The target was the bacterial large ribosomal subunit protein uL13.

Target sequence: MKTPILKEDDVERAWKLVDASGKTVGRLATKVAFWLAGKHKPAYSPHQDWGDYVVIINAEKARFTGKKADQKTYFTHSGYPGGQRIYTYKEMMQKRPADVVKHAIEGMIKHKSALGRRIAKKLFIYTGPDHPHGAQKPESVEL

Starting minibinder: GIREEIVEELKEIAKDGNEVLRELAEILIELVKYGFDRDSVEFAFKFNLMENDGYDYISPETIERIKRLIRRL

Modelled complex:
Amino acid sequence: MKTPILKEDDVERAWKLVDASGKTVGRLATKVAFWLAGKHKPAYSPHQDWGDYVVIINAEKARFTGKKADQKTYFTHSGYPGGQRIYTYKEMMQKRPADVVKHAIEGMIKHKSALGRRIAKKLFIYTGPDHPHGAQKPESVEL
Amino acid sequence: GIREEIVEELKEIAKDGNEVLRELAEILIELVKYGFDRDSVEFAFKFNLMENDGYDYISPETIERIKRLIRRL
């Protein structure tokens, strides 16, 4: 009997809800990357998108731990042709906390490849407790 | 296999380590166990080392030991 070949469009995908409150950005990003890549699934293939959808709320309440966040350099990477902009992580967490969380996750899923870009499209990050994905009934998960 | 060896060495590095080193090692162990590639594990290492002021708590020798382990992936 031949093993059936599943297409990415036929993959059953869960919707996961993650509350970023009180979580360090690095730990949060590690687990979210795991779910987005689909590595938790037995049928996982490195050439296919087996990942789940992940909705992150309260991104502004994620912790950037360590006492030197006002000294640490954050480079803006997305859309950065020909130069980088430099901020502190403290500044970025105050101004665009969802971007900090996104940056950490995308670094772990290699979002610049075609596969990684498809995986990254299943990530949704929000400040505050609300999100627009209620119809999908995302299931709350613990880190 | 190589991944199991790397996981066991990360556990040994963390065994008597401070909280910062133990948390870092736990993150790397998960990623290695889950089959993330070298570039992803290296990114996670650098990000978490930076986030937690790791250079203040983890000796340069230990940091280099972890880098060598990641390069074996």
């Amino acid at each position: 009997m031949k093993t059936p070949i599943l297409k990415e469009d036929d993959v059953e995908r869960a919707w996961k809800l993650v509350d970023a409150s009180g979580k360090t950005v690095g730990r949060l990003a590690t687990k979210v990357a795991f779910w987005l890549a689909g590595k938790h699934k037995p049928a996982y293939s490195p050439h296919q998108d087996w990942g789940d959808y992940v909705v992150i709320i309260n991104a502004e309440k994620a912790r950037f731990t360590g006492k030197k966040a006002d000294q640490k350099t954050y480079f803006t990477h997305s859309g950065y042709p020909g130069g980088q902009r430099i901020y502190t992580y403290k500044e970025m967490m105050q101004k665009r906390p969802a971007d900090v969380v996104k940056h950490a996750i995308e670094g772990m899923i290699k979002h610049k490849s075609a596969l990684g870009r498809r995986i990254a499209k299943k990530l949704f990050i929000y400040t505050g407790p609300d999100h627009p994905h209620g119809a999908q009934k995302p299931e709350s998960v613990e880190l | 296999g190589i991944r199991e060896e790397i996981v066991e060495e990360l556990k040994e590095i963390a065994k008597d380590g401070n909280e910062v080193l133990r948390e870092l090692a736990e993150i790397l162990i998960e990623l290695v166990k889950y089959g993330f590639d070298r570039d992803s594990v290296e990114f996670a290492f650098k990000f978490n080392l930076m986030e937690n002021d790791g250079y203040d708590y983890i000796s340069p020798e230990t940091i280099e030991r972890i880098k060598r382990l990641i390069r074996r992936l």

Every structure and binding effect described here was predicted by computer, and none was measured.

## Candidate 1: F43H/N52L

We begin in the binder's third helix, where F43H/N52L ranked lower than the starting design. F43 had rested against target H103, A104, G107 and M108. Histidine hydrogen-bonded to the A104 backbone but lost H103, while leucine could not keep N52's hydrogen bond to target T65. Either loss might have mattered.

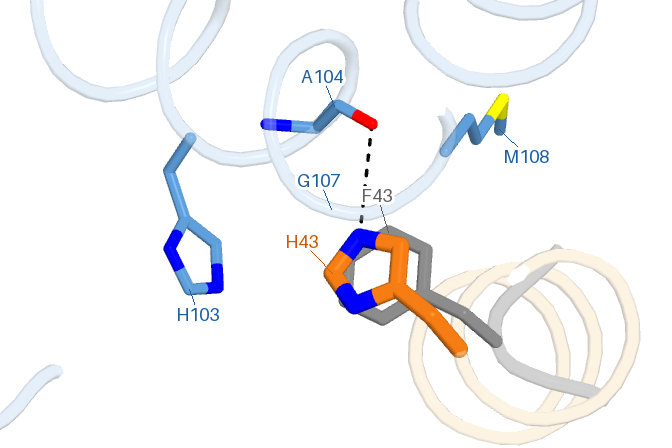
F43H beside target H103, A104, G107 and M108, with the old side chain gray, the new one orange and target residues blue. Throughout, dashed lines are the polar contacts of just the one model drawn; only those that persist from model to model count as bonds in the text.

## Candidate 2: F43Y/A44P

With F43Y/A44P, the design came out far behind its parent, the best design so far, and the prediction could not place it reliably. Binder A44 had touched target M108. Proline may have distorted the helix, or tyrosine's hydroxyl may have crowded the neighboring site.

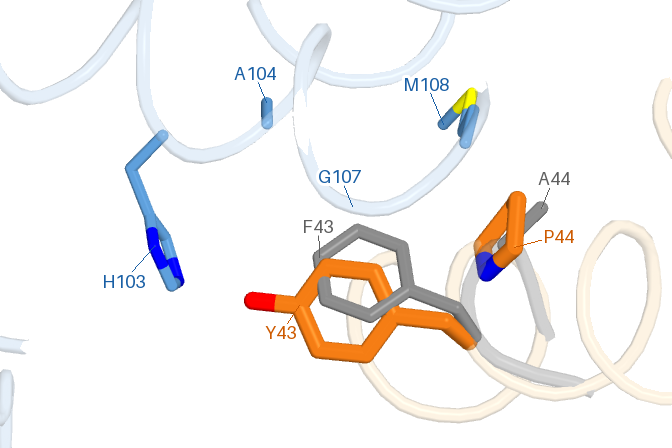
F43Y/A44P laid onto the parent's pose, near target H103, A104, G107 and M108.

## Candidate 3: M50I/E51Q

M50I/E51Q ranked level with the parent. Near the end of the third helix, isoleucine kept methionine's packing on target F64 and Y89 and traded K72 for T73. Glutamine preserved glutamate's hydrogen bonds to the target backbone at V25 and G26, suggesting that the charge was dispensable. The starting design remained the parent.

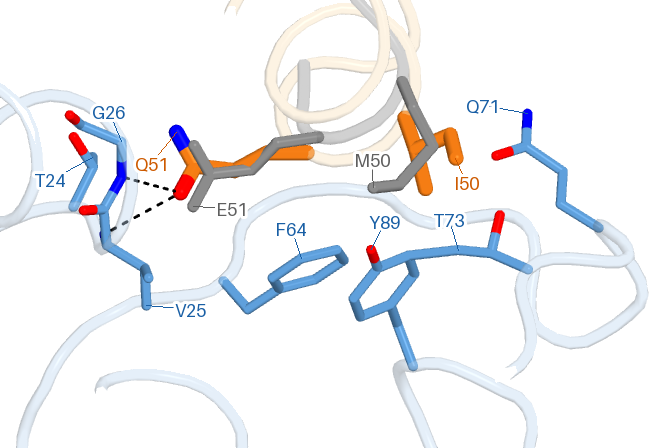
M50I/E51Q among target V25, G26, F64, T73 and Y89.

## Candidate 4: D37E/F47L

The prediction put D37E/F47L behind. In the loop before the third helix, glutamate retained the salt bridge to target K110 but not the packing. Within the helix, F47 had reached target V25, G26, F64, Y89 and A104, whereas leucine reached only A104. An underfilled hydrophobic site seemed the likelier cause.

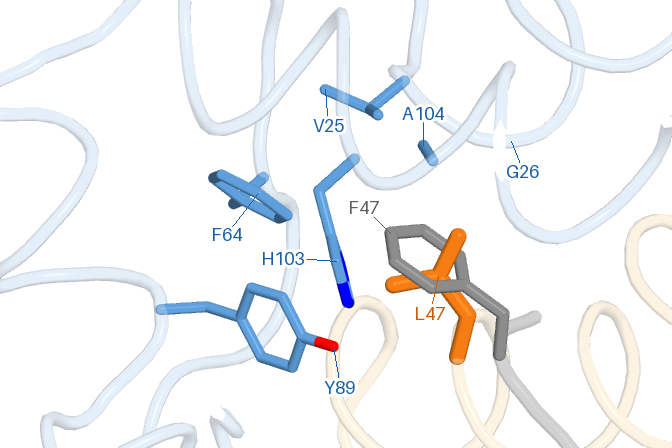
F47L with target V25, G26, F64, Y89 and A104.

## Candidate 5: E51K/D53N

Next came E51K/D53N, which ranked far lower. The pose shifted, and lysine lost E51's hydrogen bonds to target V25 and G26. In the following loop, D53 had engaged target G66, K67, K68 and K72, but asparagine only hydrogen-bonded to Q71. Making the binder more positive beside these lysines was probably unfavorable.

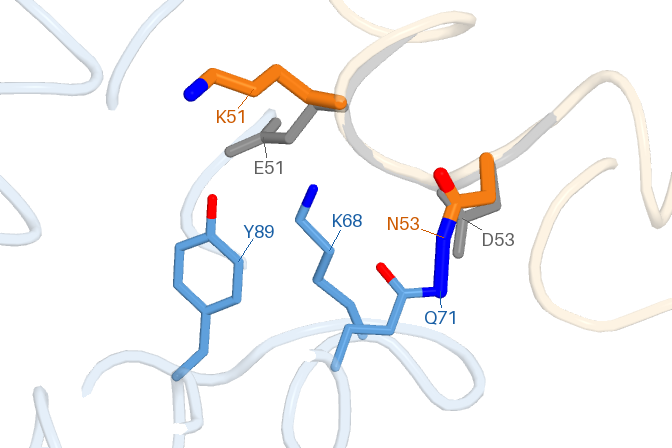
E51K/D53N near target K68, Q71 and Y89, with the old binder laid onto the new pose.

## Candidate 6: S40Y/D53S

S40Y/D53S came out behind in the prediction. Little S40, early in the third helix, had hydrogen-bonded to the backbone of target M108. Tyrosine instead reached target T30, F34 and K39, and the binder moved. Serine 53 lost the salt bridge to target K72. New contacts evidently did not make up for the old arrangement.

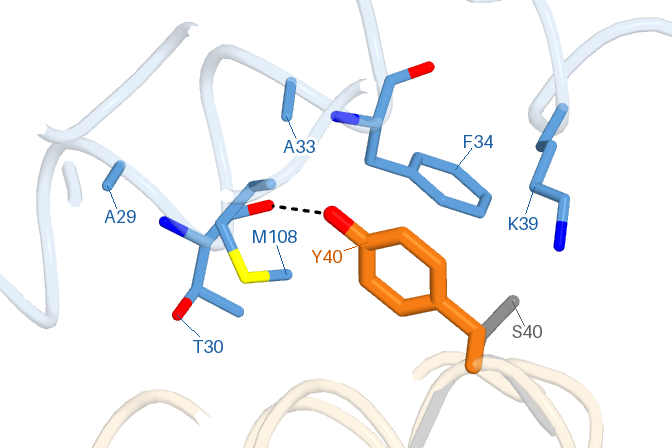
S40Y among target T30, F34, K39 and M108, with the old binder laid onto the new pose.

## Candidate 7: D39N/F43V

For D39N/F43V, the ranking was far lower, with no trustworthy pose to inspect. At the start of the third helix, asparagine removed the charge that had paired with target K110. Valine, small and less suited to helices, replaced the ring against target M108. Either could have undermined docking.

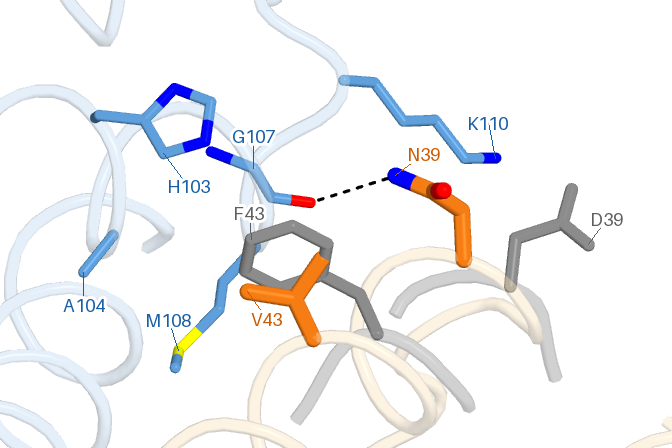
D39N/F43V near target H103, A104, G107, M108 and K110.

## Candidate 8: L31Q/N48F

L31Q/N48F also ranked below the parent. In the second helix, glutamine still touched target T30, though with a more polar side chain. In the third, phenylalanine lost N48's contact with target G26 and found no steady partner, while binder F47 slipped off target F64. The extra bulk may have disturbed its neighbor.

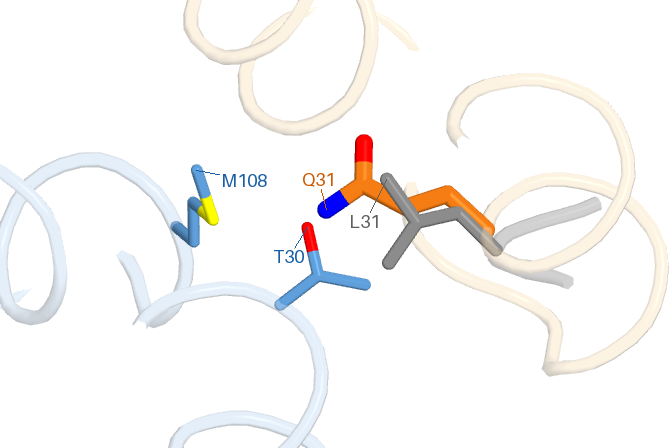
L31Q beside target T30 and M108.

## Candidate 9: F36M/F47M

Replacing two rings through F36M/F47M left the design far behind in the prediction, its placement uncertain. Loop residue F36 had packed against target A33, F34 and K39, and F47 against the patch around V25. Methionine is hydrophobic too, so the result hinted that a rigid, flat shape mattered at one or both sites.

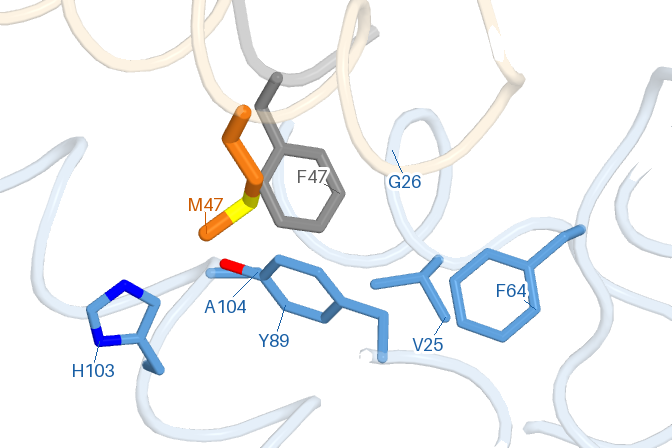
F47M with target V25, G26, F64, Y89 and A104.

## Candidate 10: Y34F/M50E

Y34F/M50E ranked higher and became the parent. At the end of the second helix, phenylalanine kept its packing on target F34, added T30, and hydrogen-bonded to K39 through its backbone. Glutamate 50 gave up methionine's contacts and only grazed target Y89. Elsewhere, binder E19, E23 and E26 gained contacts with target T65, T24 and R27, respectively. Closer seating of the second helix may have helped, but neither substitution could be credited alone.

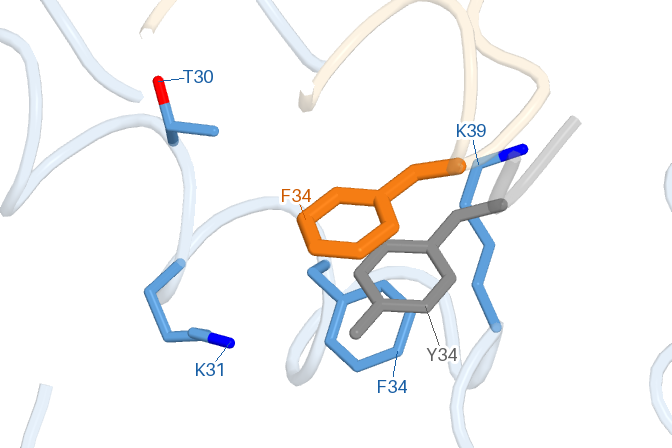
Y34F among target T30, K31, F34 and K39.

## Candidate 11: F34Y/E51Q

From that parent, F34Y/E51Q came out ahead in the prediction, and both substitutions were carried forward. The restored tyrosine kept phenylalanine's contacts and added a hydrogen bond to target K31. Position 51 now lay against target F64 and Y89, as either glutamate or glutamine. The extra bond, or removing a charge beside those rings, could have helped. Tyrosine's return also suggested that M50E had driven the previous gain.

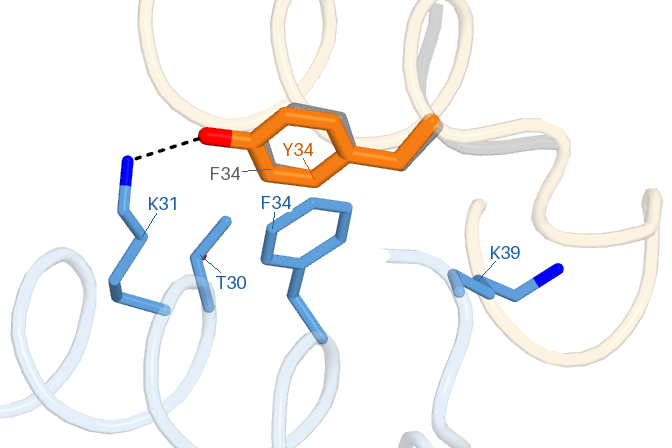
F34Y among target T30, K31, F34 and K39.

## Candidate 12: E30L/Q51V

E30L/Q51V ranked higher than its parent and replaced it. In the second helix, E30 had already lost its salt bridges and merely brushed target T30, where leucine now packed. Valine kept glutamine's contacts with target F64 and Y89, and binder E50 settled against Y89. Nonpolar side chains plausibly suited the threonine methyl and the aromatic rings, though their separate contributions were unresolved.

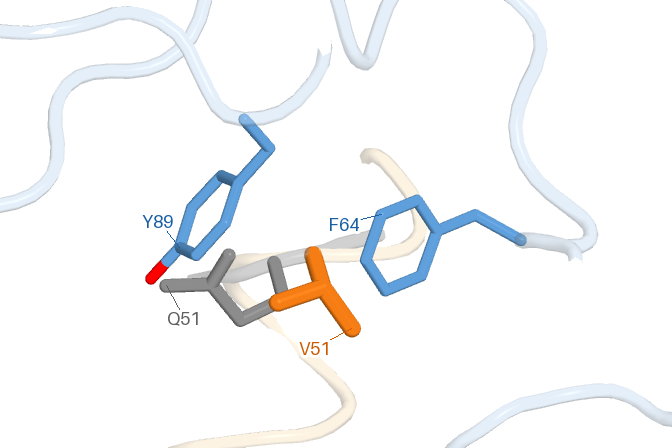
Q51V beside target F64 and Y89.

## Candidate 13: F36W/V51Y

Enlarging two side chains with F36W/V51Y put the design far behind in the prediction. Tryptophan lost target A33 and reached K31 and H40. Tyrosine left target F64 and Y89 for V25 and A104. The whole pose shifted, suggesting that at least one site could not take the bulk.

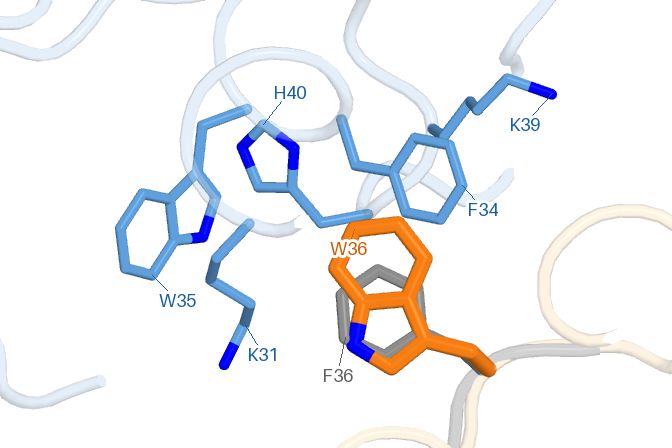
F36W among target K31, F34, K39 and H40, with the old binder laid onto the new pose.

## Candidate 14: F47L/E50M

F47L/E50M ranked far lower. F47 had covered target V25, H103 and A104, and leucine again held only A104. Methionine scarcely met target Y89, where glutamate had packed. This second setback with F47L strengthened the case for the ring, although reversing M50E may also have contributed.

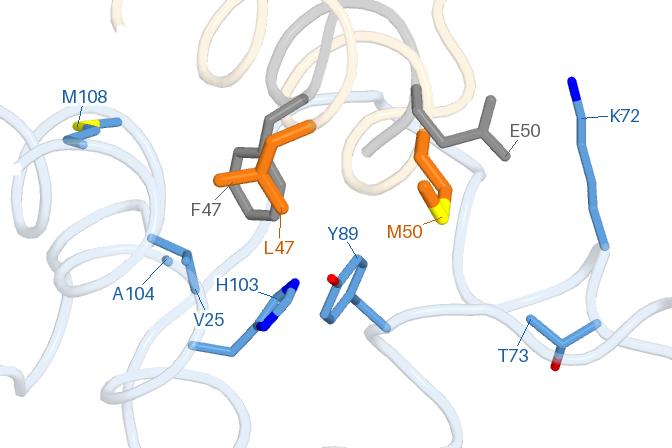
F47L/E50M near target V25, Y89, H103 and A104.

## Candidate 15: D53I/D56E

In the loop after the third helix, D53I/D56E came out far behind in the prediction. D53 had hydrogen-bonded to the backbone of target K67 and K68, which isoleucine's side chain could not do; it touched T65 instead. Glutamate 56 kept the charge yet lost the salt bridge to target K68. Short acidic side chains appeared to fit this lysine-rich loop.

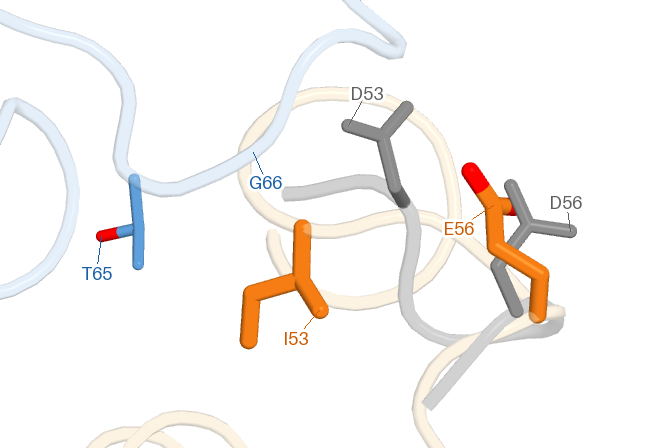
D53I/D56E near target T65 and G66, with the old binder laid onto the new pose.

## Candidate 16: Y34L/G35V

The ranking fell far below the parent's with Y34L/G35V. Leucine still touched target F34 but lost the hydrogen bonds to K31 and K39. Valine kept G35's backbone bond to target K39, so the contacts revealed no problem there. Glycine often permits turns that valine strains, however, and either that or the missing ring could have been responsible.

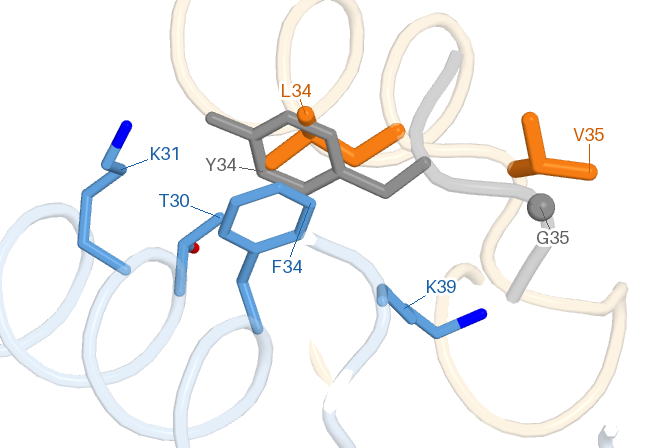
Y34L/G35V among target T30, K31, F34 and K39.

## Candidate 17: F43L/E50P

F43L/E50P ranked far lower, and no dependable pose emerged. Leucine removed the ring facing target G107 and M108, while proline replaced the glutamate against Y89 and may have disrupted the helix. Every replacement of F43 had fared worse, though always alongside another substitution.

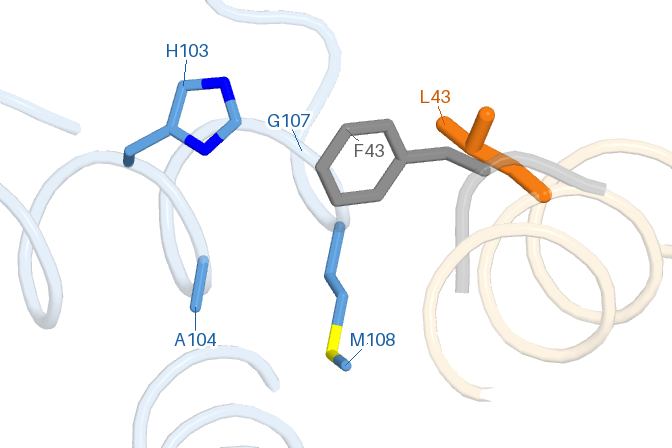
F43L beside target H103, A104, G107 and M108.

## The design and its interface

Candidate 12 was the best overall. Carrying E30L/M50E/E51V relative to the start, it ranked far higher and had a confidently predicted interface.

Final sequence: GIREEIVEELKEIAKDGNEVLRELAEILILLVKYGFDRDSVEFAFKFNLEVNDGYDYISPETIERIKRLIRRL

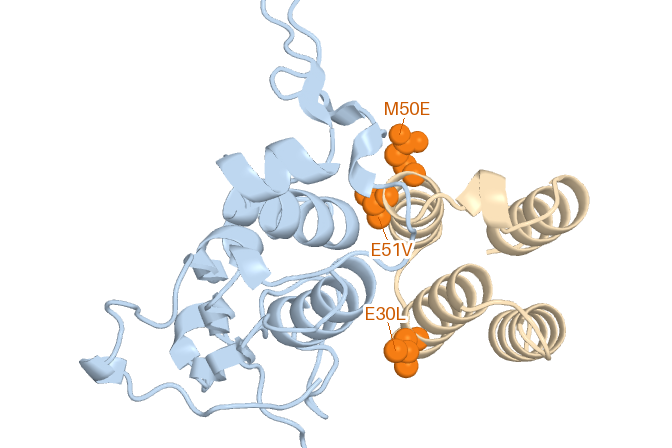
The final complex, with the target pale blue, the binder pale orange and side chains that differ from the start as orange spheres.

So what did this target want? The predictions favored phenylalanines at binder positions 36, 43 and 47, covering the target surfaces around F34, M108 and V25, respectively. They favored an aromatic residue at 34, with tyrosine able to reach target K31, followed by glycine. Leucines at 30 and 31 suited target T30, and a compact valine at 51, next to glutamate 50, suited target F64 and Y89.

Around that core, the preferred designs kept a small serine at 40 for the backbone of target M108, and asparagine 52 for T65. Acidic residues met the target's basic patches: E23 and E26 at R27, D37 and D39 at K110, and D53 and D56 around K68.

Because substitutions came in pairs, these preferences remained inferences. The predictions argued against replacing the three phenylalanines, adding bulk at 36, 40, 48 or 51, removing negative charge beside the target's lysines, and putting proline in the third helix.